The starting design was a 64-residue minibinder that lay against its target, general stress protein 26 from Planococcaceae, mainly through its second helix.

Target sequence: METLKEKVLSIIKDHKIGTMATLNGRHPYVRYMTFTNEDFTLYATTTEDSQKVYDLNENPYTHILLGYTKEDLDAPYLEITAKLSEVKDDTLKLKITNFFKDIFTSEDGDMVTLQFDPIRIKLMNDGEPQELKL

Starting binder sequence: NLNKLFSMEEAEDYVYEVARELGMSKETRKEIWFQVVGRSFIVSEGPEQLITLKEIEKIIKKFQ

Computed backbone of the complex, before any changes:
Amino acid sequence: METLKEKVLSIIKDHKIGTMATLNGRHPYVRYMTFTNEDFTLYATTTEDSQKVYDLNENPYTHILLGYTKEDLDAPYLEITAKLSEVKDDTLKLKITNFFKDIFTSEDGDMVTLQFDPIRIKLMNDGEPQELKL
Amino acid sequence: NLNKLFSMEEAEDYVYEVARELGMSKETRKEIWFQVVGRSFIVSEGPEQLITLKEIEKIIKKFQ
């Protein structure tokens, strides 16, 4: 029988596309994003001078939905509350940027690498909601 | 029209239809979709997340 920890990791590994919420003052925004992971930590990369990066620097708390697809409405998915920071370590930054290399071009300008440290992970749509203790 | 803008729902439907017609594997369709989503996050300028047909086709061509 698969543990809650194993189920959560499986979803993170199998589903690299999710949503991410940001706040611009009192105004919420949500968009689709691509992620990669190391254990329960999520990573993304984007352009440095974007409004979404500015908004996350002003309020680094976000919520991510991961694993839901319209192909299977009964599929389990994750609700992830996370705190964002910018990756400063050059080795990690290079590793994450290389994972996303096929999405970017040299003409897109300077990139920033984002780290999402989970505060709360809940497994949804698998019976009652189940919170993973981190 | 290569300048036509797709919502993410429209882009997903388009990618899966074209990949299916070209006989691409499910794994290839998922990788195309992963790249389309990632690209749309970068190129979207307003509150809506949109991507042009031009961008989608450039990605699909990588796998032909």
């Amino acid at each position: 029988m698969e543990t809650l920890k194993e189920k959560v990791l499986s979803i993170i590994k199998d589903h690299k596309i999710g949503t991410m919420a940001t706040l611009n003052g009192r105004h919420p925004y949500v968009r689709y994003m691509t992620f990669t992971n190391e254990d329960f930590t999520l990573y993304a990369t984007t352009t440095e001078d974007s409004q979404k990066v500015y908004d996350l620097n002003e309020n680094p708390y976000t919520h991510i939905l991961l694993g839901y697809t319209k192909e299977d409405l009964d599929a389990p998915y994750l609700e992830i509350t996370a705190k964002l920071s910018e990756v400063k370590d050059d080795t990690l930054k290079l590793k994450i940027t290389n994972f996303f290399k096929d999405i970017f071009t040299s003409e897109d300008g300077d990139m920033v690498t984002l780290q999402f440290d989970p505060i709360r992970i809940k497994l949804m749509n698998d019976g009652e909601p189940q919170e993973l203790k981190l | 029209n290569l300048n036509k803008l797709f919502s993410m729902e429209e882009a997903e439907d388009y990618v899966y239809e074209v990949a299916r017609e070209l006989g691409m594997s499910k794994e290839t369709r998922k990788e195309i979709w992963f790249q389309v989503v990632g690209r749309s996050f970068i190129v979207s300028e307003g509150p809506e997340q949109l991507i042009t047909l031009k961008e989608i086709e450039k990605i699909i061509k990588k796998f032909q």

All structures, and all judgments of stronger, weaker or unchanged binding, were computed rather than measured.

On binder helix 2, Phe34 rested against target Lys16, Ile17, Thr34, Phe99, Phe100 and Ile103, and Val37 against target Ile17, Tyr32, Met33 and Thr34. Further along, binder Arg39 paired with target Asp108, while binder Phe41 and Ile42 covered patches around target Met33 and Phe104, respectively. Helix 1 reached target Tyr32 and Lys70, the loop after helix 2 met target Tyr29, Arg31 and Tyr32, and helix 3 touched target Asp102.

Each variant was made from, and compared with, the best design so far (the incumbent). Mutations were always in the binder and were carried forward only where stated.

For serine in place of Ile42 with arginine in place of Lys62, the predicted affinity showed a steep decline from the incumbent. Ile42 had packed against target Ile103 and Phe104, and Lys62 had hydrogen-bonded to the backbone of target Asp102. Small, polar serine may have been a poor partner for that nonpolar patch, but the variant could not be placed reliably, and neither mutation was tested alone.

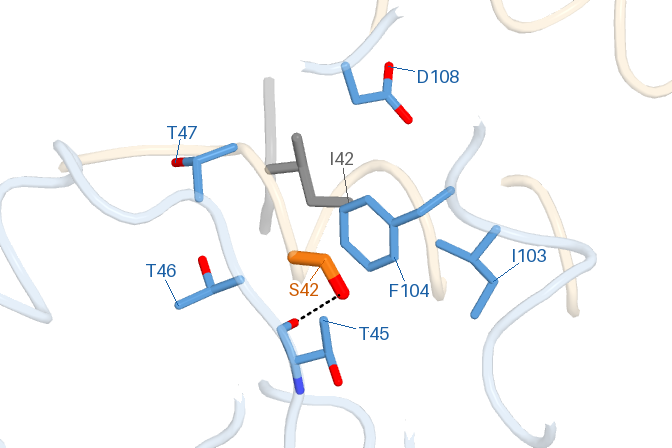
Serine (new side chain, orange) in place of Ile42 (old side chain, gray), with target residues including Ile103 and Phe104 in blue. Dashes in these pictures mark polar contacts in a single prediction; the discussion ignores those that don't recur across predictions.

Per the model, arginine in place of Glu12 with tryptophan in place of Val37 probably impaired recognition severely. Glu12 had formed a salt bridge with target Lys70, and Val37 had sat against target Ile17 and the strand from Tyr32 to Thr34. No dependable complex emerged. Charge repulsion at the first site or crowding by the large indole at the second could have been responsible.

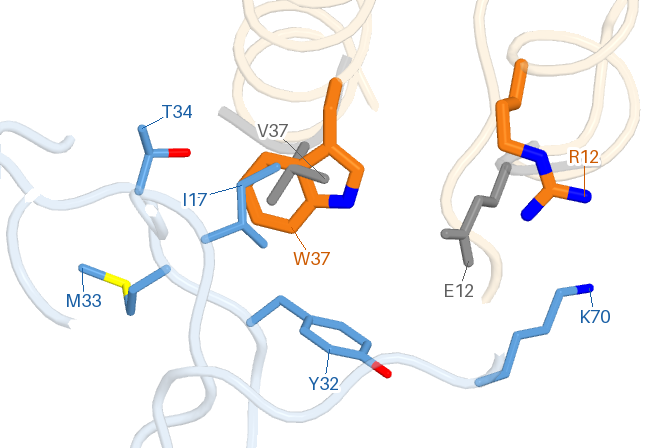
Tryptophan in place of Val37 and arginine in place of Glu12, with target Ile17, Tyr32, Met33, Thr34 and Lys70.

Histidine in place of Arg39 with isoleucine in place of Phe41 was predicted to be roughly neutral for binding. His39 only grazed target Ile103, giving up arginine's hydrogen bond to that residue's backbone and its salt bridge with target Asp108. Phe41 had touched target Met20, Arg31, Met33, Thr46 and Lys52, of which Ile41 kept only Met33. The contacts did not explain why these losses were tolerated.

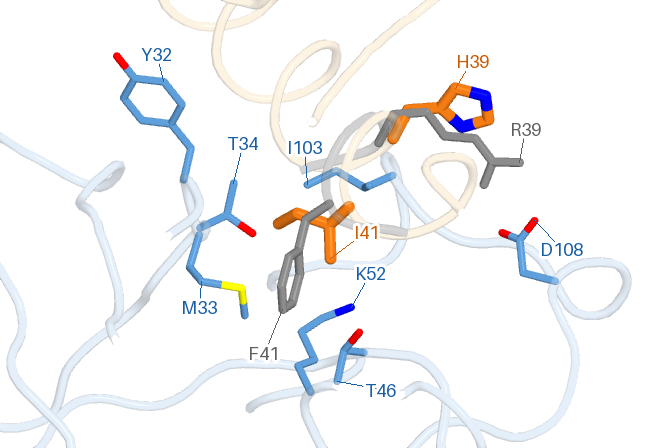
Isoleucine in place of Phe41 and histidine in place of Arg39, with target Met33, Lys52, Ile103 and Asp108.

With leucine in place of Ile42, the design was expected to prove a superior binder, and it became the incumbent. The side chain kept target Phe104 and exchanged Ile103 for Thr47 and Met111. Binder Glu45 gained contact with target Ser50 and the Gln51 backbone, although some contacts with target Lys70 and Ile17 lapsed. Leucine's different branching may have seated this end of the helix better among its neighbors at the time.

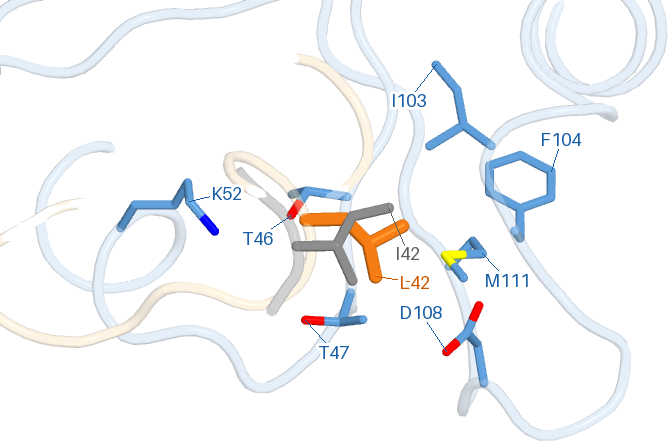
Leucine in place of Ile42, with target Thr47, Ile103, Phe104 and Met111.

Putting histidine in place of Arg39, this time alone, was predicted to make binding far weaker. No trustworthy pose was obtained. Shorter and mostly uncharged, histidine was unlikely to reproduce arginine's bonds to target Asp108 and the Ile103 backbone. Its earlier tolerance beside binder Ile41 and Ile42 suggested that the cost depended on the surrounding sequence.

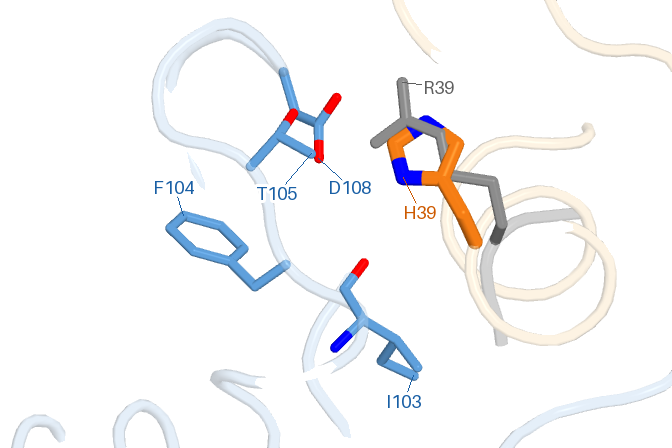
Histidine in place of Arg39, with target Ile103, Phe104, Thr105 and Asp108.

For tyrosine in place of Arg29, computed affinity declined from the incumbent. Arg29, on helix 2, had only brushed target Glu71, and tyrosine found no lasting partner. Losing a positive charge near that acidic loop residue may have mattered, since electrostatic attraction does not require close packing.

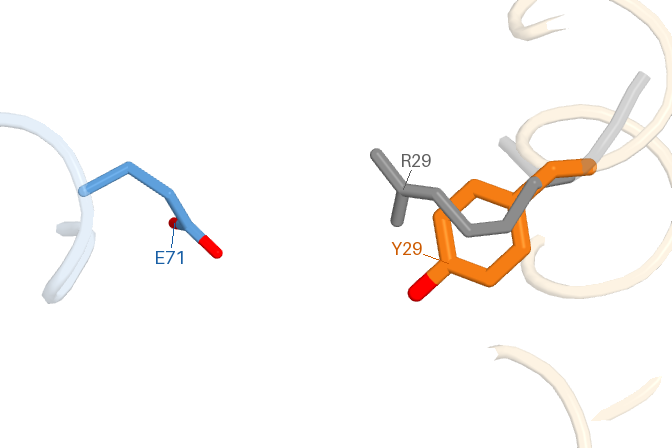
Tyrosine in place of Arg29, with target Glu71.

According to the model, histidine in place of Lys26 with isoleucine in place of Phe34 probably impaired recognition greatly. Binder position 26 made no persistent contact before or after. Ile34 retained target Lys16 and Ile17 and made a backbone hydrogen bond to target Thr34, but no longer reached target Phe99, Phe100 or Ile103. Removing the ring from this hydrophobic cluster was the likelier cause, though it was not isolated.

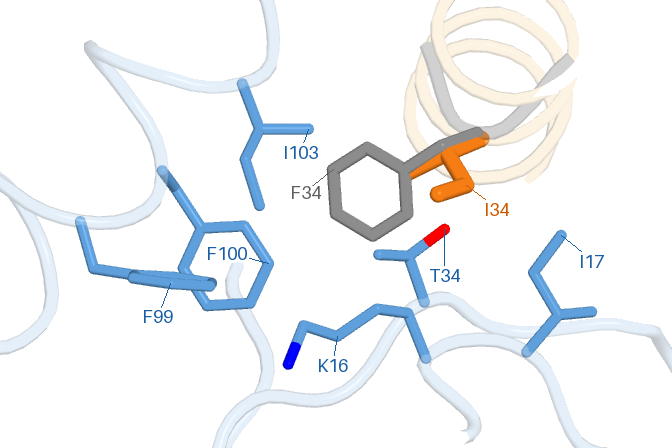
Isoleucine in place of Phe34, with target Lys16, Ile17, Thr34, Phe99, Phe100 and Ile103.

Threonine in place of Phe34 with valine in place of Phe41 was predicted to be highly detrimental to binding. The threonine merely skimmed target Lys16, Ile17 and Thr34. Val41 kept target Met33 and the backbone hydrogen bond to Lys52, but lost packing against target Met20, Arg31 and Lys52. The result again fitted a need for a large nonpolar residue at binder position 34, without excluding a cost from valine.

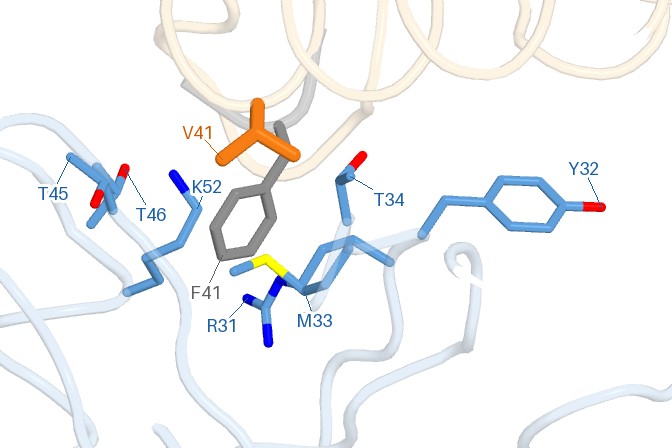
Valine in place of Phe41, with target Arg31, Met33, Thr46 and Lys52.

With isoleucine in place of Arg39, the design was expected to prove a far inferior binder. Its position on the target could not be established. Isoleucine's hydrocarbon side chain could supply neither the salt bridge to target Asp108 nor the hydrogen bond to the Ile103 backbone, which plausibly contributed.

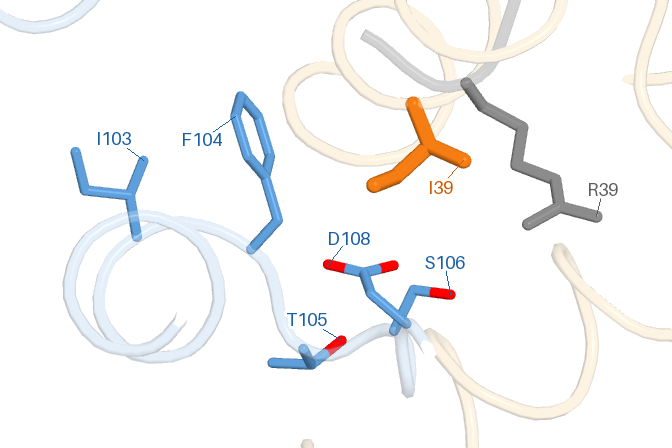
Isoleucine in place of Arg39, with target Ile103, Thr105, Ser106 and Asp108.

Introducing serine in place of Phe41 and lysine in place of Glu45 was predicted to make binding tighter, and both mutations were carried forward. Ser41 gave up the ring's packing but preserved the backbone hydrogen bond to target Lys52. Lys45, in the following loop, stayed against target Ser50 and bonded backbone to backbone with target Gln51, while binder Leu42 gained a backbone hydrogen bond to target Thr47. A smaller residue may have let the main chain settle closer, and lysine may have suited nearby target Asp49 better than glutamate did. Their contributions could not be separated.

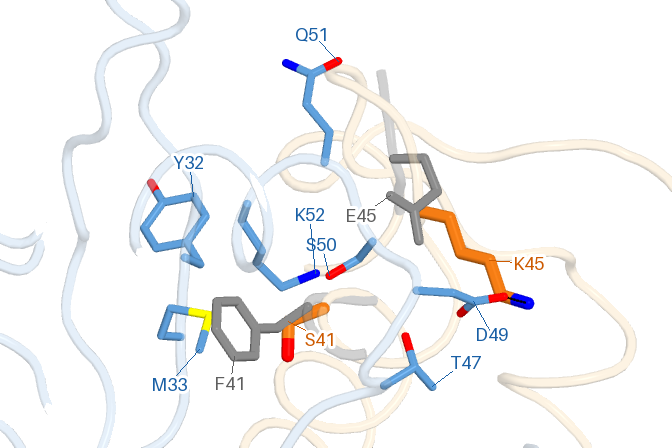
Serine in place of Phe41 and lysine in place of Glu45, with target Thr47, Asp49, Ser50, Gln51 and Lys52.

For isoleucine in place of Trp33, predicted affinity fell below that of the new incumbent. Both side chains made only glancing contact with target Ile17, so the local contacts explained little. Elsewhere, binder Glu12 lost its salt bridge with target Lys70 and binder Leu42 gained target Ile103, suggesting a shift in how the binder sat.

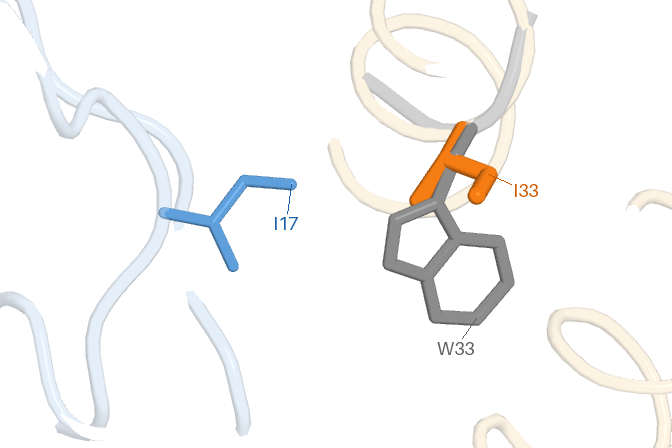
Isoleucine in place of Trp33, with target Ile17.

Per the model, leucine in place of Ser41 with histidine in place of Lys62 probably impaired recognition severely. Leu41 added packing against target Met33 and Lys52, but backbone hydrogen bonds from binder Leu42 to target Thr47 and from binder Ser44 to target Lys52 disappeared. His62 also lost lysine's bond to the backbone of target Asp102. The added packing apparently did not offset the polar losses, and either mutation could have dominated.

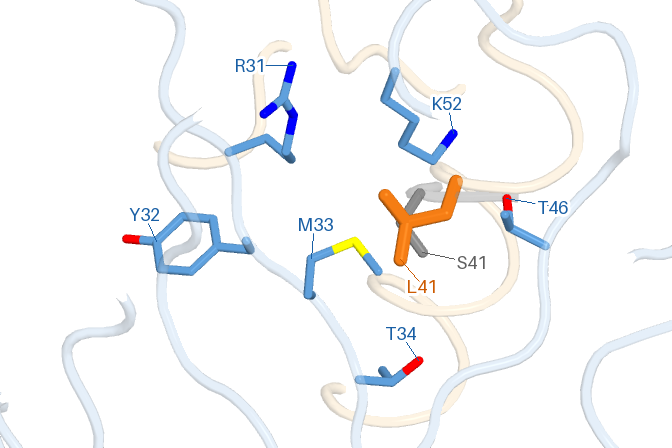
Leucine in place of Ser41, with target Met33, Thr46 and Lys52.

Lysine in place of Gln35 with leucine in place of Arg39 was, by computation, likely detrimental to binding. Binder position 35 remained at the fringe of target Asp102 and Ile103. Leu39 lost the salt bridge with target Asp108 and the hydrogen bond to target Ile103, which it now scarcely touched, making it the more probable cause.

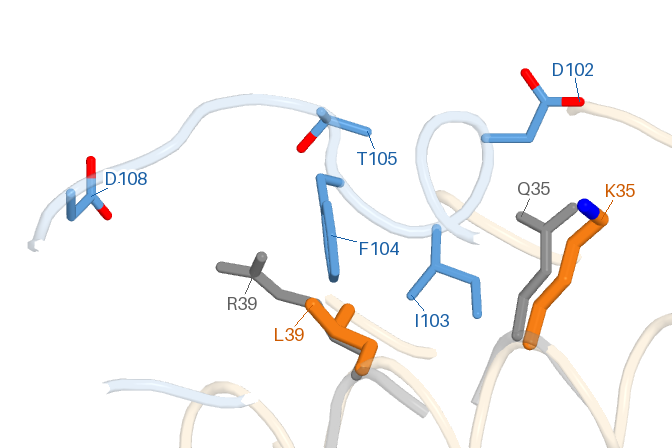
Leucine in place of Arg39 and lysine in place of Gln35, with target Asp102, Ile103 and Asp108.

With glycine in place of Gln49, the design was expected to be an inferior binder. This loop glutamine had lain against target Tyr32 and hydrogen-bonded to its backbone, whereas glycine only grazed target Arg31. Backbone bonds to target Thr47 and Lys52 were lost too, suggesting that glutamine had helped hold the preceding segment in position.

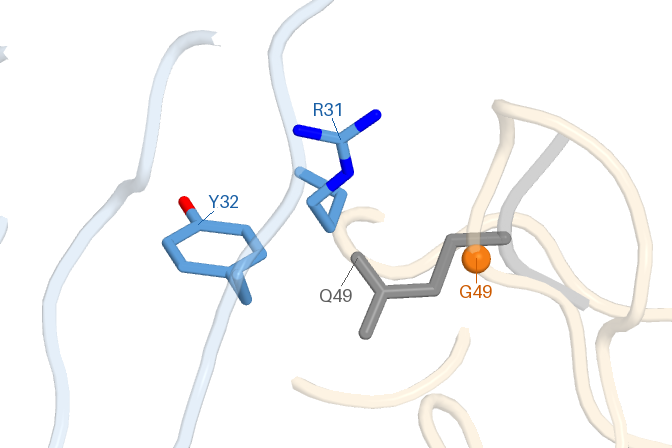
Glycine in place of Gln49, with target Arg31 and Tyr32.

Introducing lysine in place of Gln35 and proline in place of Leu42 was predicted to make binding much weaker. Lys35 again stayed peripheral. Pro42 still touched target Thr47, Phe104 and Asp108, but lost Met111 and the backbone bond to Thr47. Binder Ser41 switched its hydrogen bonding from target Lys52 to Thr46 and Thr47. Proline, which lacks an amide hydrogen, may have distorted the helix end, although it was not tested alone.

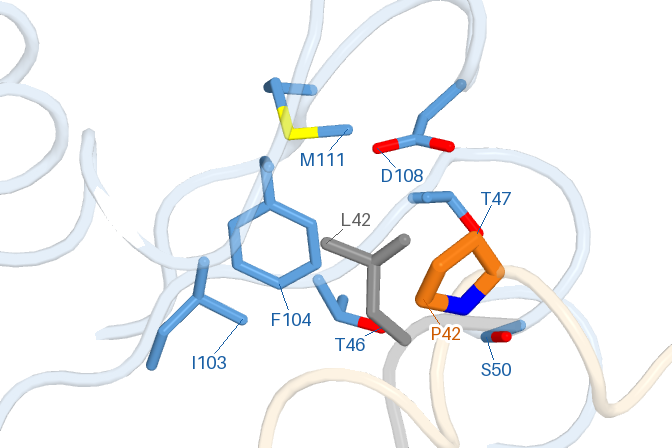
Proline in place of Leu42, with target Thr47, Phe104, Asp108 and Met111.

For histidine in place of Gln35, predicted affinity showed no clear departure from the incumbent, which was retained. Histidine leaned on target Asp102, where glutamine had only brushed Asp102 and Ile103. Extra contact at this edge apparently added little.

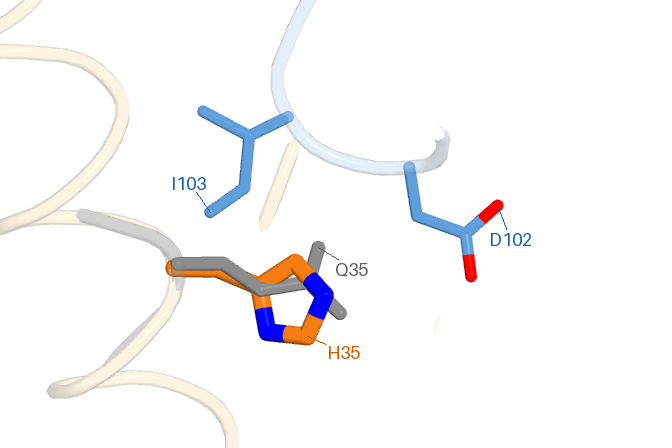
Histidine in place of Gln35, with target Asp102 and Ile103.

In the model, glycine in place of Lys45 probably impaired recognition. Packing against target Ser50 and the bond to target Gln51 vanished, as did neighboring backbone bonds to target Thr47 and Lys52. Glycine can form main-chain hydrogen bonds, so their loss suggested that the loop had become too flexible to hold them.

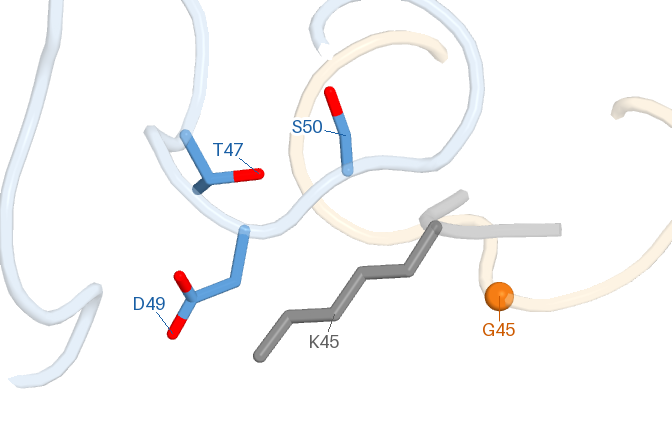
Glycine in place of Lys45, with target Thr47, Asp49 and Ser50.

Methionine in place of Arg39 was predicted to be detrimental relative to the incumbent. It preserved packing against target Ile103, but neither the hydrogen bond to that backbone nor the salt bridge with target Asp108. A long, flexible side chain thus seemed insufficient without arginine's charged, hydrogen-donating tip.

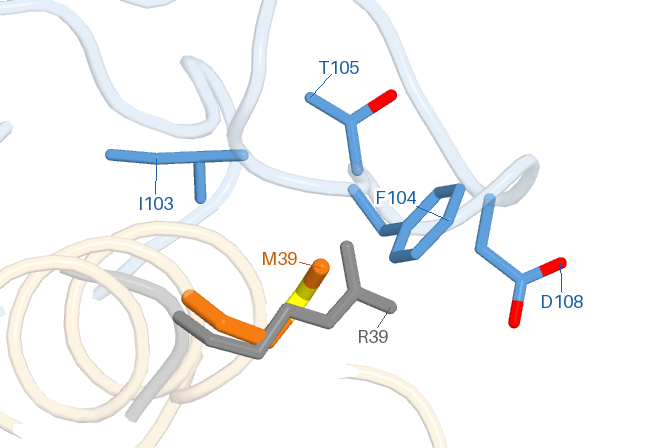
Methionine in place of Arg39, with target Ile103, Phe104 and Asp108.

With isoleucine in place of Leu42, the design was expected to prove a superior binder, and the mutation was kept. Ile42 retained target Phe104, Asp108 and Met111 and exchanged Thr47 for Thr46 and Ile103, while binder Lys45 took up contact with target Thr47. Leucine had been preferred beside binder Phe41 and Glu45, so the better shape here appeared to depend on those neighbors.

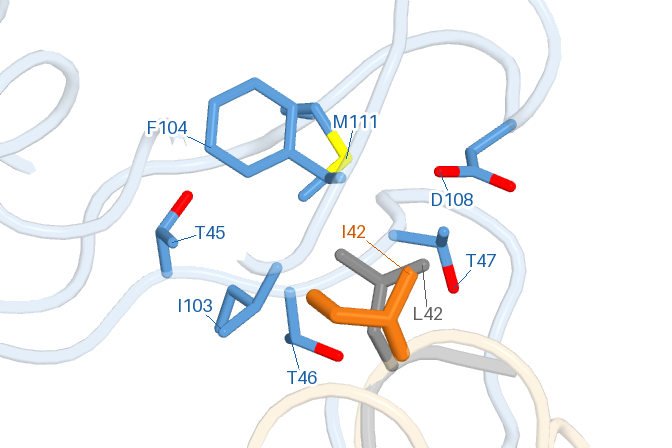
Isoleucine in place of Leu42, with target Thr46, Ile103, Phe104, Asp108 and Met111.

This last variant was the best overall and was predicted to bind far better than the starting design. It differed from the start only by serine in place of Phe41 and lysine in place of Glu45. In its confidently modelled interface, binder Lys45 formed a salt bridge with target Asp49, as did binder Arg29 with target Glu71.

Final binder sequence: NLNKLFSMEEAEDYVYEVARELGMSKETRKEIWFQVVGRSSIVSKGPEQLITLKEIEKIIKKFQ

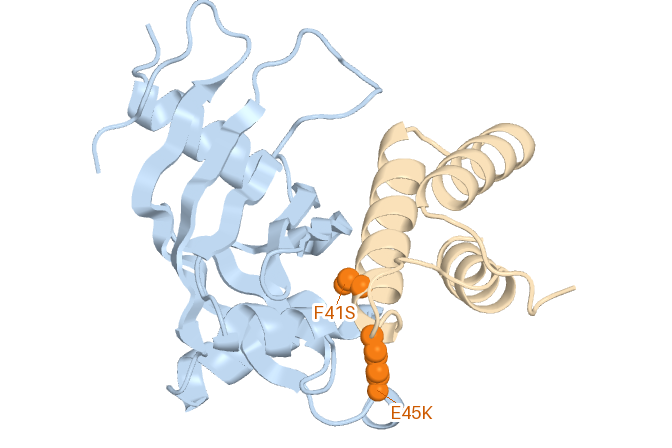
The whole final complex, with the target in pale blue, the binder in pale orange and side chains differing from the start as orange spheres.

Taken together, the predictions favored a binder helix combining hydrophobic packing with a charged anchor. Binder Phe34 offered an aromatic ring to target Ile17, Phe99 and Phe100, and binder Val37 a compact nonpolar group to the strand around target Tyr32, although both were changed only in pairs. Binder position 42 suited a branched aliphatic residue against target Phe104 and Met111, and position 39 an arginine bridging target Asp108 and the Ile103 backbone. Along target Thr46 to Lys52, the predictions favored backbone hydrogen bonding, with a small polar residue at binder position 41 paired with lysine at 45. Binder Arg29, Trp33 and Gln49 were worth retaining, whereas position 35 tolerated histidine.

The predictions disfavored nonpolar residues at binder position 39, histidine there on its own, and glycine at 45 or 49. On the less certain evidence of paired mutations, they also argued against smaller residues at 34, bulk at 37, serine or proline at 42, charge reversal at 12 and replacement of Lys62.